Engineer: The target is an RNA-binding S4 domain-containing protein from Verrucomicrobiota: MSDSTRADKWLWATRFFKTRGIAADICMTGKLTRNGHPLKPASPVQPGDLLEIPFVEGPGLRRVAVKAVIEKRVGAPEAQACYEDLTEPTVYEELKQWQIARQEAAGGRPTKKDRRQIDRIHGFWD

The starting antibody Fv is: VH: QITLKESGPTLVKPTQTLTLTCTFSGFSLSKPGGDVSWIRQPPGKALEWLALIFWNDNTWNNPSLKSRLTVTKDTSKNQVVLTMTNMDPVDTATYYCARSDQVFLLGYWGQGTLVTVSS VL: DIQMTQSPSSLSTSVGDRVTITCRASQGIIKHLAWYQQKPGKAPKLLIYESSKLHSGVASRFSGSGSGTDFTFTISSLQPEDVATYFCQQLFSRGSTFGQGTKLEIK

The two are predicted to dock like this:
């Protein structure tokens, strides 16, 4: 049992992201931080670390405290035992509202870059 | 009600190993939940976090103290034990154990024990 | 490590006065800051967490505010039992750190 593992592996193993590749891509954005500092996919994660984890799509950051290192993807109850969720509940509510608004704006025009496209639509109201 | 109490020696000679026991009640370290921390306060100085132990025996130790710190628990006795090697007069402080919530929030404290390190 | 600097280091004022203590973080910590009261010879007592949330059982004369790097702790009307040292704590990163304290006395 290692007392640390790669960030991309841990994020995938604990079910924050569906695949390790997605976890690595999110690390490369610079928005995922460990103790206030951006992570690389290979950066170590260890118990006591405070992570800020963006969603694949949408606003906000999850805040979690690492309590256990695992290297194999496990079911949701086991994954949740590896961390404590410190995220303000309003973060999850704002994400839900964003998803609803995106669904309505994308009614015949599906897109993967919602934030930029929503901003451009609002920019033409004049 | 949640209570914690520190026990152990109050006088230690330089180079000796300090062992402190935190005995607590009102919660358990056998399940995920609150955690137990060790904090010290040198006379007239700021609090310093020493160590933290989770329910699963994982720990965080203050890296400035390197490998001098060991924290273990005995859940059957509701005890957490801090061991600190190679004591020095600069380690003279009041030592507290506390229950941590949200990992670092210290809502419940023991009364503290003053440990003096001198010849 | 994130350094927490408190101001002032000591303060002497009268019963009934408004007391203000500040805490500055060496980098942004959002709102992840707590305030503690420590009376002489006693363990610290948690008063405020998440910058402004009052801990259970704490008197309403205590309050906190701020975000980012600058935080304020206030006692709206000082009482005799408030003689203590007050500390801030950052909870933003592993290796949580404390301010050096502000000693509050009554004239």
């Amino acid at each position: 049992m290692s007392d640390s593992t790669r960030a991309d592996k841990w994020l995938w193993a604990t079910r924050f992201f569906k695949t390790r590749g997605i976890a690595a891509d999110i690390c490369m954005t610079g928005k995922l931080t460990r103790n206030g500092h951006p992570l690389k996919p290979a950066s170590p994660v260890q118990p006591g670390d405070l992570l800020e984890i963006p969603f694949v799509e949408g606003p906000g950051l999850r805040r979690v405290a690492v309590k256990a290192v695992i290297e194999k993807r496990v079911g949701a109850p086991e994954a949740q035992a590896c961390y404590e969720d410190l995220t303000e509940p309003t973060v999850y509510e704002e994400l839900k509202q964003w998803q609803i608004a995106r669904q309505e704006a994308a009614g015949g025009r599906p897109t993967k870059k919602d934030r930029r496209q929503i901003d451009r639509i609002h920019g033409f109201w004049d | 009600q949640i209570t914690l109490k520190e026990s152990g020696p109050t006088l230690v000679k330089p180079t000796q190993t300090l062992t402190l026991t935190c005995t607590f009640s009102g919660f358990s370290l056998s399940k995920p939940g609150g955690d137990v921390s060790w904090i010290r306060q040198p006379p007239g100085k700021a609090l310093e976090w020493l160590a933290l132990i989770f329910w699963n025996d994982n720990t965080w130790n203050n890296p400035s103290l390197k490998s001098r710190l060991t924290v273990t628990k005995d859940t059957s006795k509701n005890q957490v034990v801090l061991t600190m090697t190679n004591m020095d007069p600069v380690d003279t402080a009041t030592y507290y154990c506390a229950r941590s919530d949200q990992v670092f929030l210290l809502g419940y404290w023991g009364q503290g024990t003053l440990v003096t390190v001198s010849s | 490590d994130i350094q927490m600097t408190q101001s002032p280091s000591s303060l002497s004022t009268s019963v009934g006065d408004r007391v203000t203590i500040t805490c500055r973080a060496s980098q942004g910590i959002i709102k992840h800051l707590a305030w503690y009261q420590q009376k002489p010879g006693k363990a610290p007592k948690l008063l405020i967490y998440e910058s402004s949330k009052l801990h259970s059982g704490v008197a309403s004369r205590f309050s906190g505010s701020g975000s980012g790097t600058d935080f304020t702790f206030t006692i709206s009307s000082l009482q005799p039992e408030d003689v203590a040292t007050y500390f801030c704590q950052q909870l933003f990163s592993r290796g949580s750190t404390f301010g050096q304290g502000t000693k509050l006395e009554i004239k």

Where do they meet?

Analyst: Every structure and binding outcome here comes from computation, and none is measured. Numbering runs sequentially along each chain. VH loops surround target K67 and cover target P47, G48 and L50. VL loops reach target N35, D49, R63 and E88.

Engineer: The first round changes VH N to Y at position 56 and T to E at position 59. What is the direction of any change in binding?

Analyst: Downward: predicted binding deteriorates sharply. In the starting design, our baseline, VH N56 hydrogen-bonds to the backbone of target K67, while VH T59 only grazes target P47. The variant has no reliable pose, and neither edit can be blamed alone.

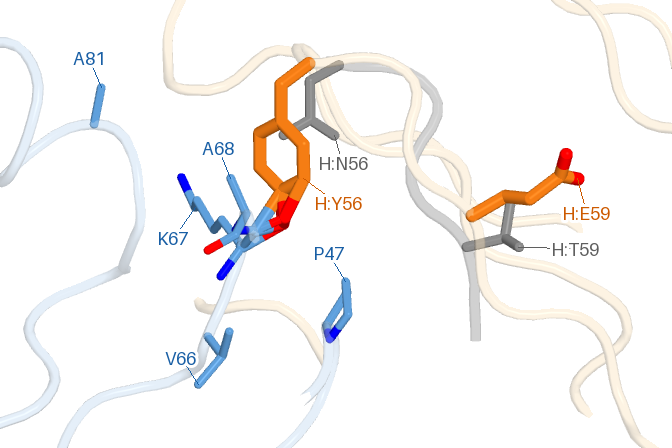
VH N to Y at position 56 and T to E at position 59 near target P47 and K67, with old side chains gray, new ones orange and target residues blue. Dashes in these pictures mark polar contacts in a single prediction; some don't hold up in repeat predictions, and the text doesn't count them.

Engineer: Which way does binding move with VL R to P at position 94?

Analyst: Far downward, in the prediction. VL R94 forms a salt bridge with target D49, lies against target Q46 and G48, and hydrogen-bonds through its backbone to target N35. The variant cannot be placed confidently. Proline lacks arginine's charge and reach and constrains the backbone, which probably undoes that network.

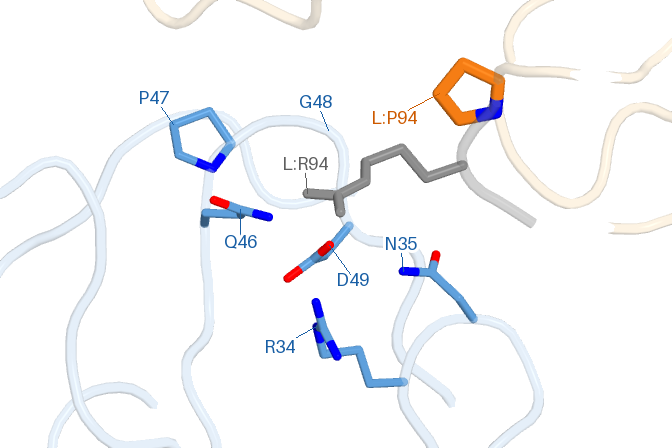
VL R to P at position 94, overlaid on the baseline pose near target N35 and D49.

Engineer: Does VH F to W at position 54 make a better binder?

Analyst: No, a much worse one is predicted, with no dependable pose. VH F54 rests against target P47, G48 and K67. The larger indole ring may fit that surface poorly.

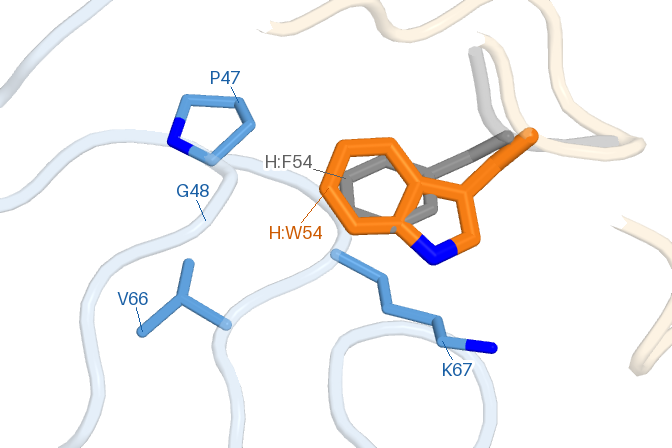
VH F to W at position 54, overlaid on the baseline pose near target P47, G48 and K67.

Engineer: With VH F to L at position 104, is the Fv a weaker or stronger partner?

Analyst: Much weaker, it appears from the modelling. VH F104 makes a hydrophobic contact with target L50, and the variant finds no convincing pose. Leucine is also hydrophobic, so the ring's size or flat face probably matters.

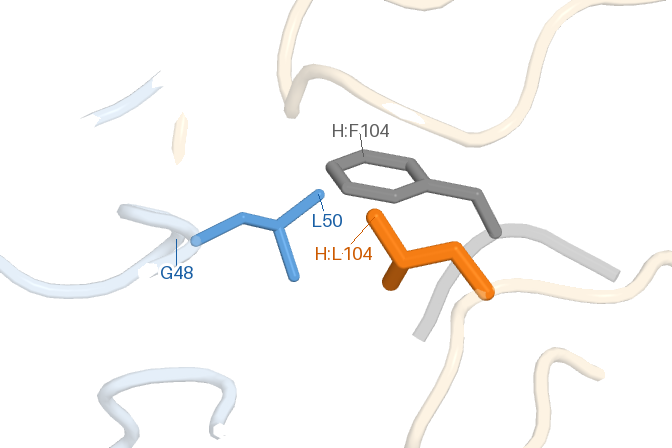
VH F to L at position 104, overlaid on the baseline pose near target G48 and L50.

Engineer: For VH G to P at position 33, is there a change in either direction?

Analyst: No directional change is predicted, so the baseline stays. The backbone hydrogen bond from VH G33 to target K67 gives way to a glancing contact. VH D35 loses its salt bridge to target K67, and VL F92 its backbone bond to target R63. Perhaps in compensation, VH V103 meets target E84 and VL H32 hydrogen-bonds to target R63.

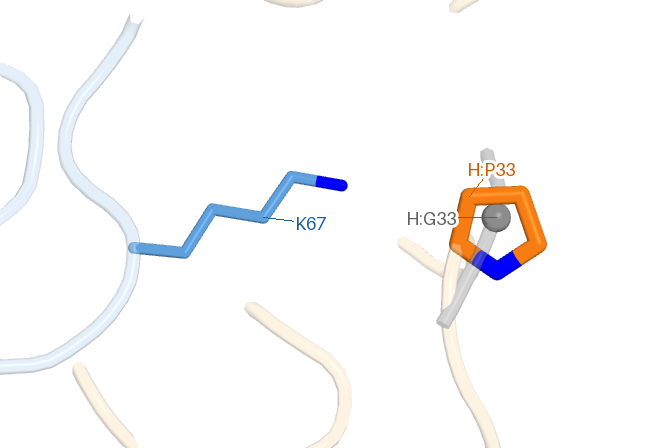
VH G to P at position 33, beside target K67.

Engineer: Where does binding go with VH W to V at position 60?

Analyst: Steeply upward, by prediction, and this becomes the baseline. VH W60 only brushes target P47, whereas valine sits against target G48. VL R94 gains a hydrogen bond to the backbone of target P47, though VH V103 leaves target A65. The smaller side chain plausibly lets this target stretch settle against both chains.

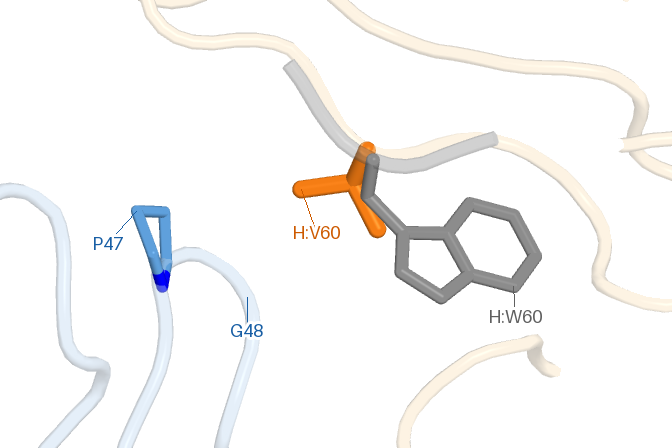
VH W to V at position 60, beside target P47 and G48.

Engineer: Does VL S to G at position 93 improve the binder?

Analyst: No, it is predicted to be far worse. VL S93 contacts target N35, and the glycine variant has no trustworthy pose. Removing the side chain may both cost that contact and loosen the loop carrying VL R94.

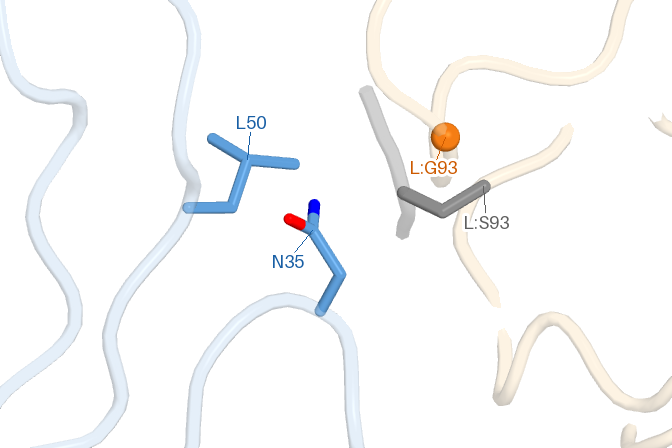
VL S to G at position 93, near target N35 and L50.

Engineer: On this baseline, is VH F to W at position 54 weaker or stronger?

Analyst: Weaker, the prediction suggests. Phenylalanine touches target P47 and K67, but tryptophan keeps only the latter. Target K67 also loses its hydrogen bond with VH G33 and its salt bridge with VH D35. New contacts from VH V103 to target A65 and E84 apparently fail to compensate.

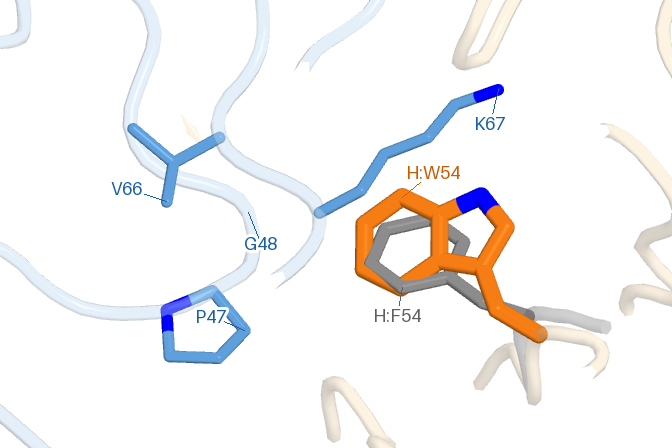
VH F to W at position 54, near target P47 and K67.

Engineer: Take VH Q to S at position 102 with VL F to M at position 92. What direction does any change take?

Analyst: Neither: computed binding stays about level, and the baseline stands. Serine largely gives up glutamine's contact with target L86. Methionine keeps phenylalanine's contact with target G36 but loses target N35. VH V60 and V103 gain packing, while VH G33 and D35 lose their bonds to target K67, so the effects may cancel.

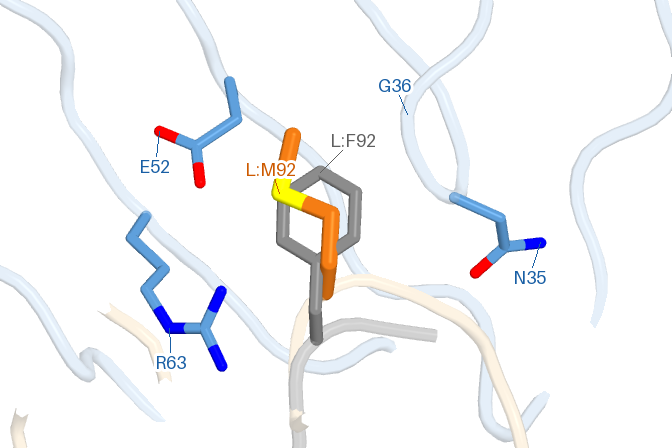
VL F to M at position 92, near target N35 and G36.

Engineer: Which way does binding move when VH Q to S at position 102 accompanies VL I to R at position 30?

Analyst: Upward, as modelled, and both edits enter the baseline. VL I30 scarcely reaches target E52, but the longer, positive arginine forms a salt bridge with it. VH S102 only skims target E84 and L86, while neighboring VH V103 gains a backbone hydrogen bond to target E84 and contact with target A65. VH V60 adds target P47. The previous round's flat result points toward the arginine, but neither edit is tested alone.

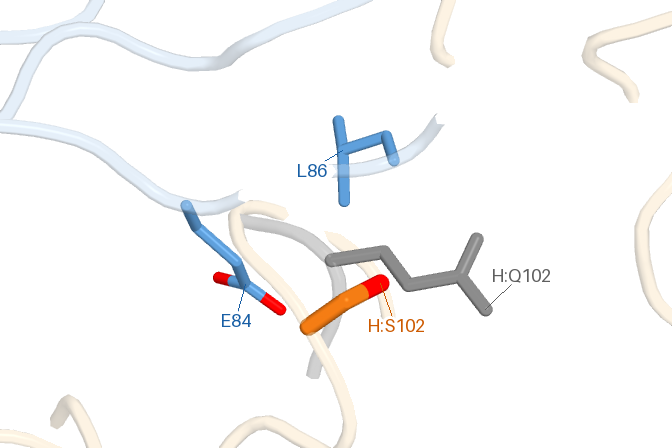
VH Q to S at position 102, near target E84 and L86.

Engineer: Do VH N to D at position 58 and VL R to L at position 94 make a better binder?

Analyst: No, a far worse one is expected, without a credible pose. VH N58 touches target P47 and hydrogen-bonds to the backbone of target K67, and aspartate lacks its amide donor. Leucine cannot reproduce the salt bridge from VL R94 to target D49. Either loss could be responsible.

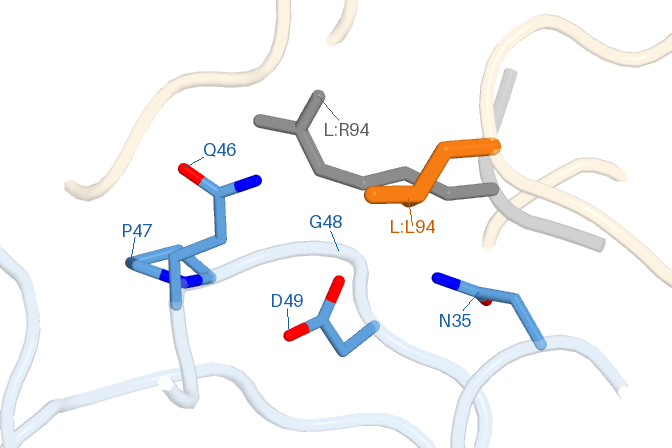
VL R to L at position 94, overlaid on the baseline pose near target Q46, P47 and D49.

Engineer: Does VH N to S at position 56 give a weaker or stronger partner?

Analyst: Weaker, going by the prediction. Both residues hydrogen-bond to the backbone of target K67, and VH W55 even gains contact with target A81. The contacts do not explain the decline.

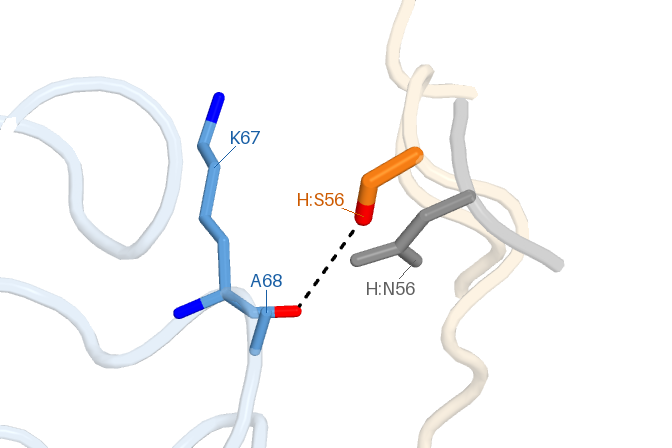
VH N to S at position 56, near target K67 and A68.

Engineer: For VH N to W at position 56 with VL E to H at position 50, what is the direction, if any?

Analyst: Downward: modelled binding deteriorates greatly. Tryptophan trades the hydrogen bond for packing against target A65, K67 and E84. Histidine touches target E88, replacing a like-charge pairing. The pose shifts, and despite some new contacts, VH D35 loses its salt bridge to target K67 and VH F54 leaves target P47. Bulk at VH position 56 may displace the Fv, though the edits are not separated.

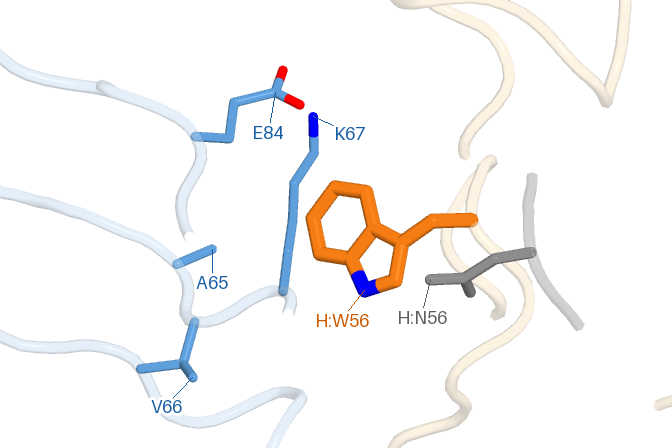
VH N to W at position 56 near target A65, K67 and E84, with the baseline overlaid on the new pose.

Engineer: Where does binding move with VL E to R at position 50?

Analyst: Nowhere much; the prediction stays flat, and the baseline holds. Arginine replaces glutamate's likely repulsion of target E88 with a salt bridge, and VL F92 gains a backbone bond to target R63. However, VL K53 loses its own bridge to target E88, as does VH D35 to target K67. The edit seems merely to exchange charge partners.

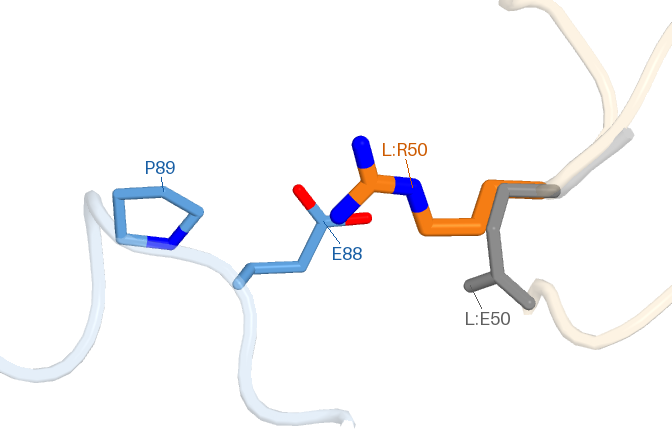
VL E to R at position 50, near target E88 and P89.

Engineer: Is the binder better with VL H to L at position 32?

Analyst: No, it is computed to be much worse. VL H32 both lies against target R63 and hydrogen-bonds to it. Leucine keeps only the packing, which suggests this arginine needs a polar partner.

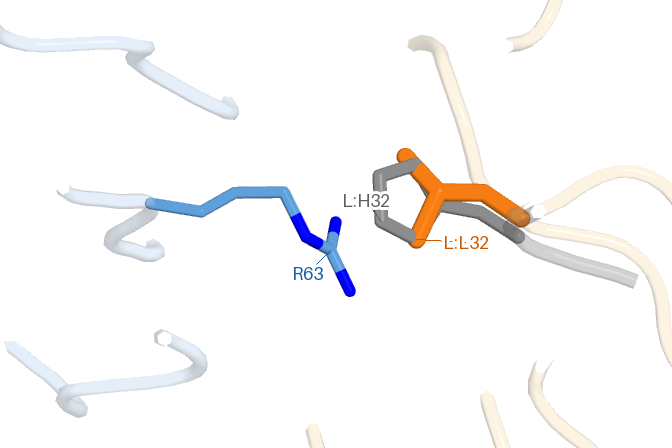
VL H to L at position 32, beside target R63.

Engineer: Which design ranks best overall?

Analyst: The one carrying VH W to V at position 60, VH Q to S at position 102 and VL I to R at position 30. It has a confidently modelled interface and is predicted to bind far better than the start: VH: QITLKESGPTLVKPTQTLTLTCTFSGFSLSKPGGDVSWIRQPPGKALEWLALIFWNDNTVNNPSLKSRLTVTKDTSKNQVVLTMTNMDPVDTATYYCARSDSVFLLGYWGQGTLVTVSS VL: DIQMTQSPSSLSTSVGDRVTITCRASQGIRKHLAWYQQKPGKAPKLLIYESSKLHSGVASRFSGSGSGTDFTFTISSLQPEDVATYFCQQLFSRGSTFGQGTKLEIK

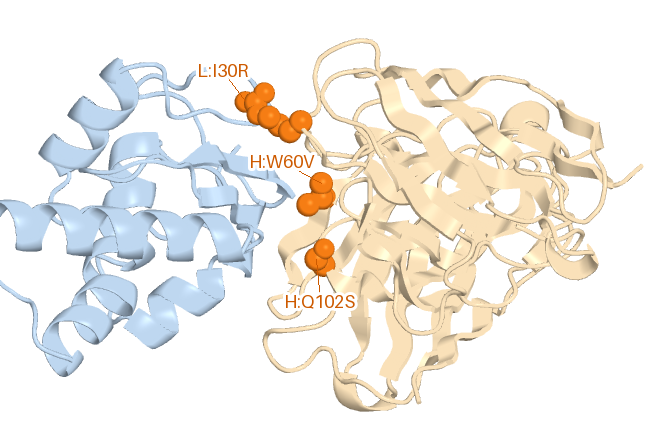
The whole final complex, with the target pale blue, the binder pale orange and side chains that differ from the start as orange spheres.

Engineer: What does this target want from a binder?

Analyst: The predictions favor closely sized hydrophobic side chains: VH F54 and compact VH V60 around target P47 and G48, and aromatic VH F104 on target L50. They favor amides at VH positions 56 and 58 facing the backbone of target K67, although the evidence for 58 comes from paired edits. In VL, they favor hydrogen-bonding H32 at target R63, S93 at target N35, and positive R94 at target D49. VL R30 facing target E52 is favored together with small VH S102.

They disfavor tryptophan at VH positions 54 and 60, leucine at VH position 104 or VL position 32, glycine at VL position 93, and replacing VH N56 or VL R94. A new salt bridge may bring no predicted gain when existing ones are lost alongside it.